# Substitutions in a nanobody against a bacterial DUF1330 protein

Target, a bacterial DUF1330 domain-containing protein: MQVSNAVNPTQEQLQKFLASDFTGPVAMLNLLKFNTSAAYADGRETDLTGQQAYALYGQQMAPFVFSNGGKLLYSGSAEFTMLGEVEQLWDAVAIMEYPSKEAFVEIVAQPEVHKFAVHREAGLEGQLLIATSQNV

Starting nanobody: EVQLVESGGGQVETGGSLRLSCQASGSTSGIVVMAWFRQRPGKEREFVATINKFTGRTTYGSSVKGRFTISRDNAKSTVYLQMNSLKPEDTAVYYCYAGQVGSQSWGQGTQVTVSS

Folding the sequences together gives this model.
């Protein structure tokens, strides 16, 4: 099984996701890998780590998601691969719930999110983002 | 890239109507939402209306709800804003917005002027 992190979905992934039969609330599993140092596209100087820059994004994004019907289900650090193997373990795990797959894409496409996203892009080396339906 | 071209702005008397259009071109298949924002003189850009490209769900700013209607024609990649019962406070530059995951586009704006 090959794993390849990315920063944004492809247009094909988005179209297939929206066309899928999945309905109801979506819990988005984030497996996050941070840059060692923050790397802003505008070239600004910074002492922030990648994780610290990503946290600036999270501090703005979380309240925005909450006001649009989402909620944070889980946030934690990835400490150890207890079973299985990956070449490099992700740094952090977060699970954010959205009211639906359509709500997710509508929320992340808002101008406010693009404004916050400069910090995400500076901090994030790459991630998996896995849509799940919550059973419990 | 997505390019947005607004049209339909102009001058109208209080109580009149205008219909704005915004045509999207380029890589439009990734657009998730289209919206209208406006900037009144001396004010910050403010939300007017949005439409979800896939579900057709609409949301309106409180100052325009009941007077303005956003609609879409997906085959033409076009969104419309029907503005009825116009008031002088609706005078603004109206901007079309197209949102995607990971990117966004703004139109250059179209002037709407509502005279007393």
């Amino acid at each position: 099984m090959q794993v390849s992190n990315a920063v944004n979905p492809t247009q094909e992934q988005l179209q297939k996701f929206l066309a899928s039969d999945f309905t109801g609330p979506v819990a988005m599993l984030n497996l996050l890998k941070f840059n060692t140092s923050a790397a802003y596209a505008d070239g600004r100087e910074t002492d922030l780590t990648g994780q610290q820059a990503y946290a600036l994004y999270g501090q703005q994004m979380a309240p925005f998601v909450f006001s649009n019907g989402g909620k944070l289900l889980y946030s934690g650090s990835a400490e150890f691969t207890m079973l299985g193997e990956v070449e490099q373990l992700w740094d952090a795990v977060a699970i954010m719930e959205y009211p639906s797959k359509e709500a997710f894409v509508e929320i992340v496409a808002q101008p406010e999110v693009h404004k916050f996203a400069v910090h995400r892009e500076a901090g994030l080396e790459g991630q998996l983002l896995i849509a799940t339906s919550q059973n419990v | 890239e997505v390019q947005l071209v607004e049209s339909g702005g102009g001058q109208v008397e209080t109580g009149g109507s205008l219909r704005l259009s915004c045509q999207a071109s380029g890589s439009t298949s990734g657009i998730v939402v289209m919206a209208w924002f406006r900037q009144r003189p001396g004010k910050e850009r403010e939300f007017v209306a949005t439409i979800n490209k896939f579900t057709g769900r609409t949301t309106y700013g409180s100052s325009v709800k009941g007077r303005f209607t956003i609609s879409r024609d997906n085959a033409k990649s076009t969104v419309y804003l029907q503005m009825n019962s116009l008031k002088p406070e609706d005078t603004a530059v109206y901007y079309c917005y197209a949102g995607q995951v990971g990117s966004q586009s703004w139109g250059q704006g179209t002037q709407v002027t509502v005279s007393s």

The site is mostly helical. It includes the target's hydrophobic P9, L14, L18, V105, V108, A109 and P111, its acidic E102 and E106, and H114. The nanobody meets it with all three CDR loops and some framework residues. Numbering is sequential along each chain and follows no antibody scheme.

All structures and effects here come from computation, not experiment. Each trial alters the parent sequence, the best design up to that point, and is compared with it.

## Trial 1: Q100E

The binder's Q100, in CDR3, hydrogen-bonds through its backbone to target H114. According to the prediction, Q100E makes the binder better at holding the target, and it enters the parent sequence.

Glutamate keeps the backbone bond, while binder S29 gains a hydrogen bond to target Q11. The substitution adds negative charge with little change in shape and may subtly reposition the loops.

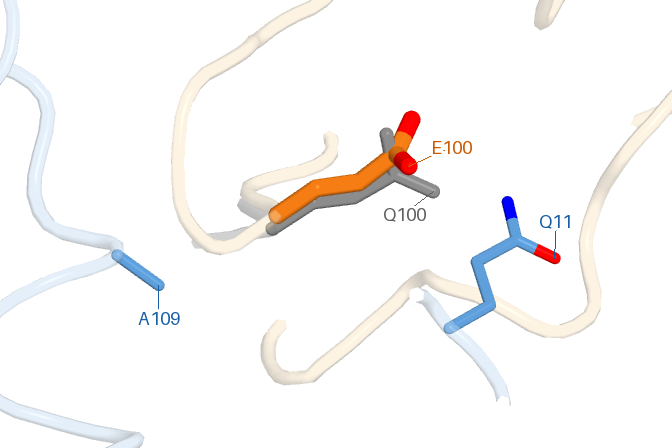
Q100E with target Q11 and A109, showing the old side chain in gray, the new one in orange and target residues in blue. Only one of the repeated predictions is pictured each time, with dashes for its possible hydrogen bonds; some don't hold up in repeat predictions, and the text doesn't count them.

## Trial 2: G99S+G102L

Both CDR3 glycines only graze the target, G99 at A109 and G102 at N8, H114 and E121. With G99S+G102L, the modelled complex seems much more loosely bound, and the parent sequence stays.

The variant has no reliable pose from which to read contacts. Glycine permits close approaches and unusual backbone angles, so either added side chain could disturb the loop.

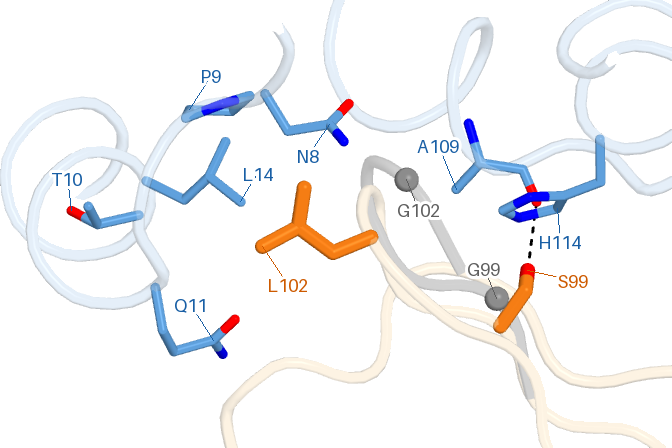
G99S+G102L with target residues including N8, P9, A109 and H114.

## Trial 3: T50I+E100H

The binder's T50, in CDR2, makes no consistent target contact, while E100 holds the backbone bond to target H114. From what the model says, T50I+E100H likely diminishes binding, so neither substitution is kept.

The pose becomes uncertain. Losing the favorable glutamate is a plausible cause, but isoleucine at position 50 could also contribute.

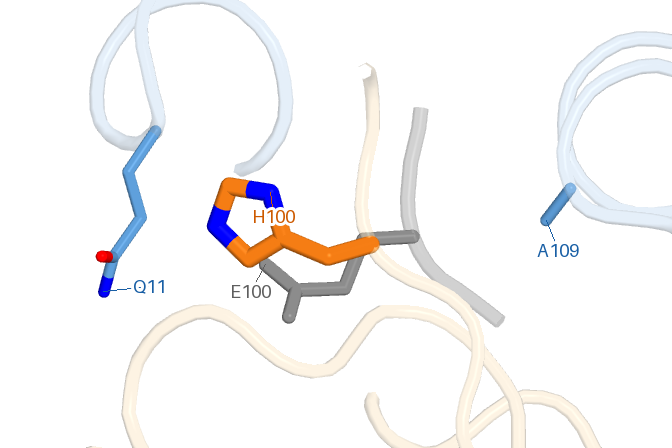
E100H with target Q11 and A109.

## Trial 4: V32M+G99E

The binder's V32, in CDR1, rests against target V105, and G99 brushes target A109. Given V32M+G99E, the binder is predicted to bind the target far less readily, and the pair is dropped.

No dependable pose emerges. Methionine may crowd V105, or glutamate may force bulk and charge against a nonpolar patch; this trial cannot separate the two.

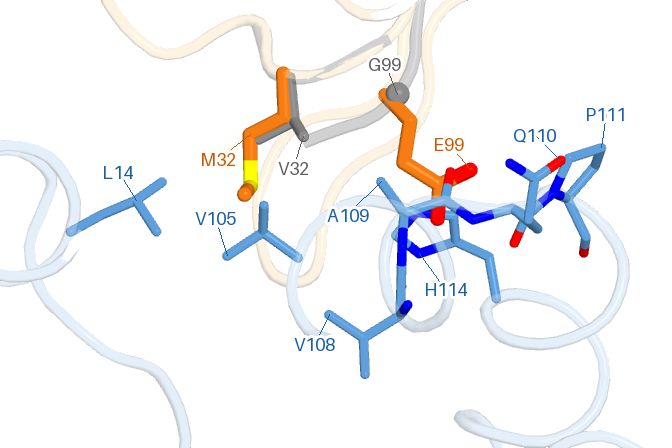
V32M+G99E laid onto the parent's pose, with target residues including V105, V108 and A109.

## Trial 5: V33A

The binder's V33, also in CDR1, lies against target E106. According to the prediction, V33A makes the binder worse at holding the target, so valine stays.

The model cannot place this variant with confidence. Even a glutamate offers nonpolar carbons to pack against, and alanine is probably too short to reach them.

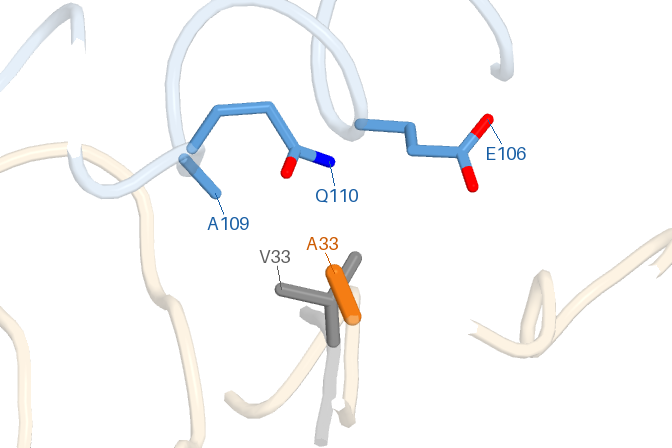
V33A with target E106, A109 and Q110.

## Trial 6: Y97S

The binder's Y97, at the base of CDR3, contacts target P111 and hydrogen-bonds to the backbone of target A109. With Y97S, the computed complex seems more loosely bound, and tyrosine is retained.

The new contacts are unresolved. Serine keeps a hydroxyl but lacks the ring that both extends its reach and covers proline, so it probably performs neither job.

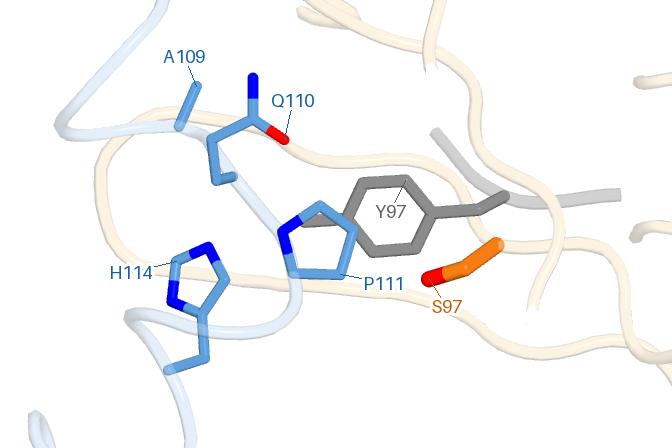
Y97S with target A109, Q110, P111 and H114.

## Trial 7: G99N

Here the binder's G99, in faint contact with target A109, changes alone. From what the model says, G99N likely diminishes binding severely, and the parent sequence is unchanged.

Again there is no trustworthy pose. Every variant that replaces G99 fares very poorly, and this one shows that the position alone can account for such a loss. Its faint contact may conceal a need for a tight fit or a backbone shape that suits glycine.

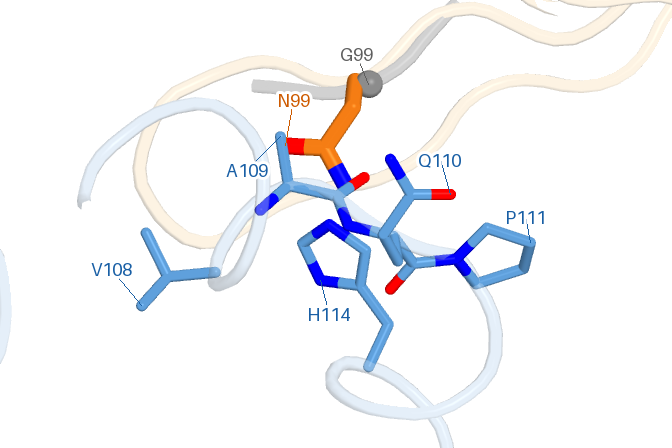
G99N laid onto the parent's pose, with target residues including V108, A109 and P111.

## Trial 8: E100R+Q104E

Both CDR3 residues meet target H114, E100 through a backbone hydrogen bond and Q104 through packing. Carrying E100R+Q104E, the binder is expected to bind the target much less readily, and both substitutions are discarded.

The binding geometry is left in doubt. Arginine reverses the charge favored at position 100, while glutamate changes the environment of H114. Either could be responsible.

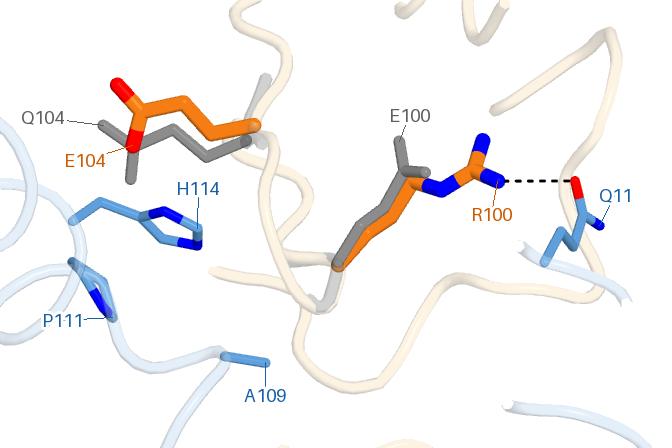
E100R+Q104E with target Q11, A109, P111 and H114.

## Trial 9: V32I

The binder's V32 touches target V105, and isoleucine enlarges it by a single carbon. According to the prediction, V32I makes the binder worse at holding the target, so it is not carried forward.

No convincing pose is found. Because the chemistry barely changes, size is the likely problem, which would also fit the result with methionine.

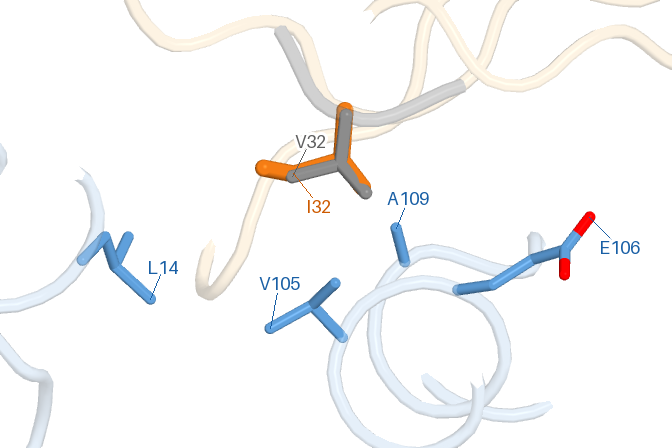
V32I with target L14, V105, E106 and A109.

## Trial 10: T55V

The binder's T55, in CDR2, leans on target E102. With T55V, the modelled complex seems about as tightly bound, and the parent sequence keeps threonine.

Valine makes no lasting target contact, and binder S29 loses its bond to target Q11. Neither interaction appears essential in this parent.

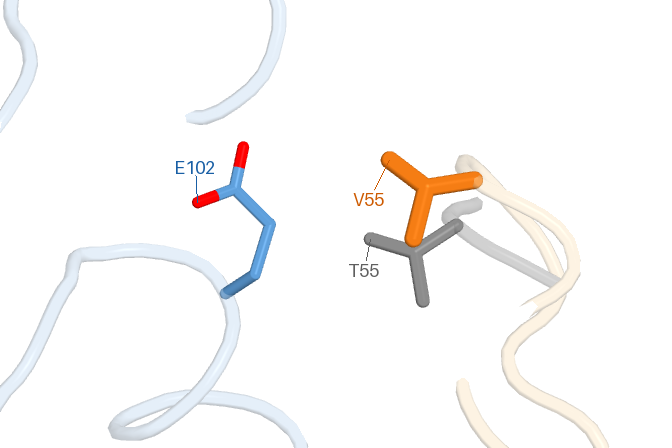
T55V with target E102.

## Trial 11: V101L

The binder's V101, in CDR3, nestles among target P9, L14 and V108. From what the model says, V101L likely diminishes binding, and valine remains.

The variant's placement is unreliable. Leucine is hydrophobic too, but it is longer and branches farther from the backbone, so it may overfill a patch that valine already fits.

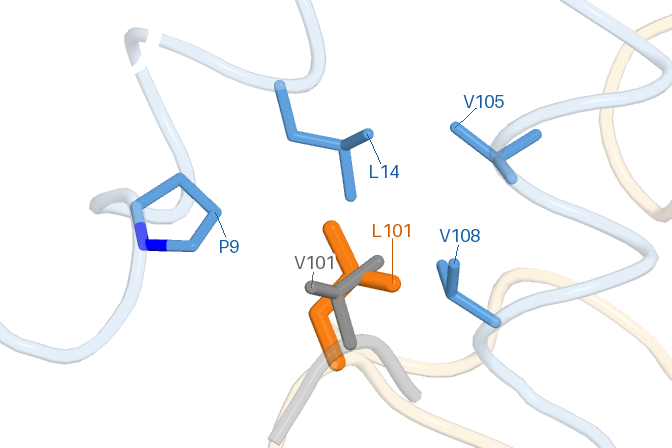
V101L with target P9, L14, V105 and V108.

## Trial 12: N52F

In the current parent, the binder's CDR2 residue N52 only skims target E102 and E106. With N52F in place, the binder is predicted to bind the target far more readily, and this becomes the parent sequence.

F52 packs against target E106 and Q110. Binder F54 gains contacts with target E102 and V105, plus a backbone hydrogen bond to E106. The new ring probably covers the nonpolar stems of the polar side chains and seats CDR2 more closely.

This apparently outweighs the loss of binder R57's salt bridge to target E106, S29's bond to target Q11 and W106's contact with target P111.

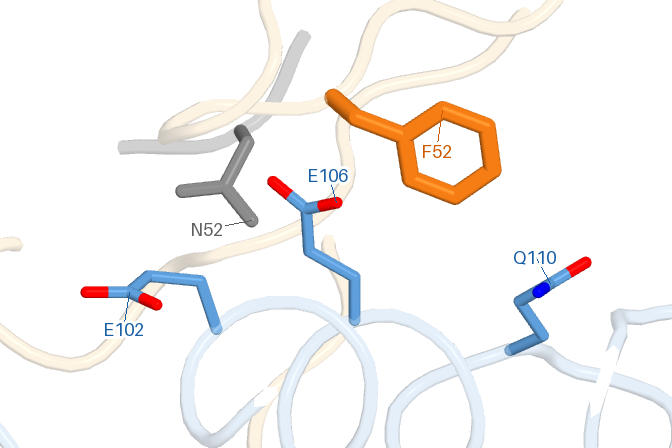
N52F with target E102, E106 and Q110.

## Trial 13: G102W

The binder's G102 lies at the edge of contact with target N8 and H114. According to the prediction, G102W makes the binder worse at holding the target, and glycine is kept.

Tryptophan reaches target P9, V108, R120 and L129 and hydrogen-bonds to target Y57. However, binder E100 loses its backbone bond to H114, and binder T55 stops packing against E106. The large ring seems to make its contacts at the expense of the existing fit.

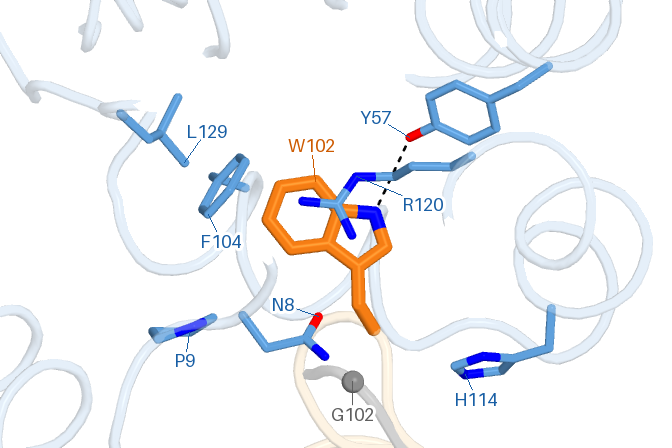
G102W with target residues including P9, Y57, H114, R120 and L129.

## Trial 14: V32A+T55S

The binder's V32 now touches target V105 and E106. T55 packs against E106 and hydrogen-bonds to it through both backbone and side chain. With V32A+T55S, the computed complex seems more tightly bound, and both substitutions join the parent sequence.

A32 keeps valine's contacts, and S55 keeps the hydrogen bonds while giving up the packing. Smaller side chains may relieve crowding against the helix, consistent with V32I, but neither substitution can be credited alone.

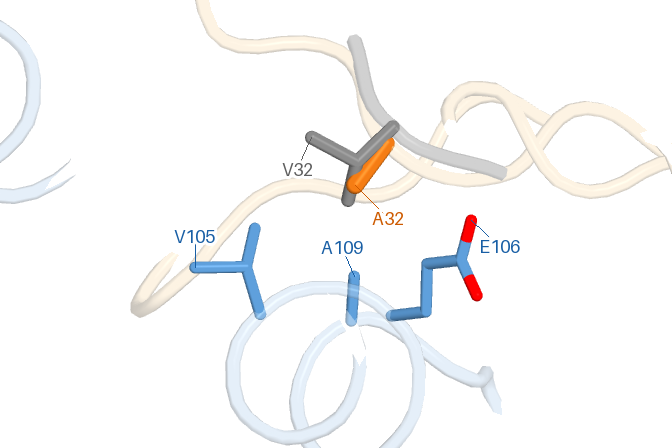
V32A with target V105, E106 and A109.

## Trial 15: S103T

The binder's S103, in CDR3, hydrogen-bonds through its backbone to target H114. From what the model says, S103T likely has little or no effect on binding, so serine stays.

Threonine preserves this bond, as is reasonable for a backbone interaction. Binder E100 loses a hydrogen bond to target Q11 that is present in this parent, with no evident cost.

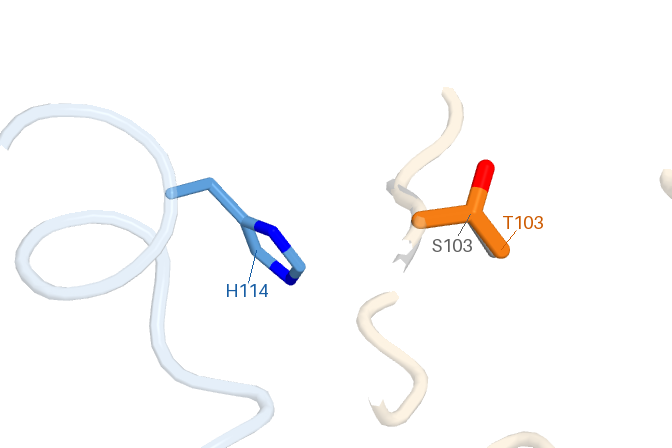
S103T with target H114.

## The resulting design

The best design carries V32A+N52F+T55S+Q100E. Its interface is confidently modelled, and it is predicted to bind far better than the starting nanobody.

Final sequence: EVQLVESGGGQVETGGSLRLSCQASGSTSGIAVMAWFRQRPGKEREFVATIFKFSGRTTYGSSVKGRFTISRDNAKSTVYLQMNSLKPEDTAVYYCYAGEVGSQSWGQGTQVTVSS

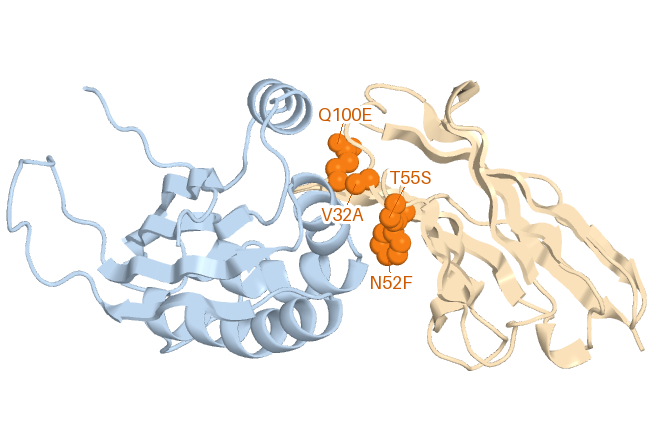
The whole final complex, with the target in pale blue, the binder in pale orange and side chains that differ from the start as orange spheres.

## What the target wants from a binder

The predictions favor close packing along the target's E102 to H114 stretch. Around target E106, they favor aromatic rings at binder positions 52 and 54, valine at 33, and the small pair A32 and S55, with serine supplying hydrogen bonds.

In CDR3, they favor tyrosine at 97 for target A109 and P111, and valine at 101 for the hydrophobic patch of P9, L14, V105 and V108. Glutamate is preferred at 100, where it reaches target Q11. The backbones of positions 100 and 103 engage target H114, and either serine or threonine serves at 103.

The predictions argue against replacing G99, enlarging positions 32, 101 or 102, and trimming V33 or Y97. Histidine and arginine at 100 are also suspect, though each was tried only alongside another substitution. Added bulk is favored at position 52, where the loop can close around it, but not where it disturbs the existing fit.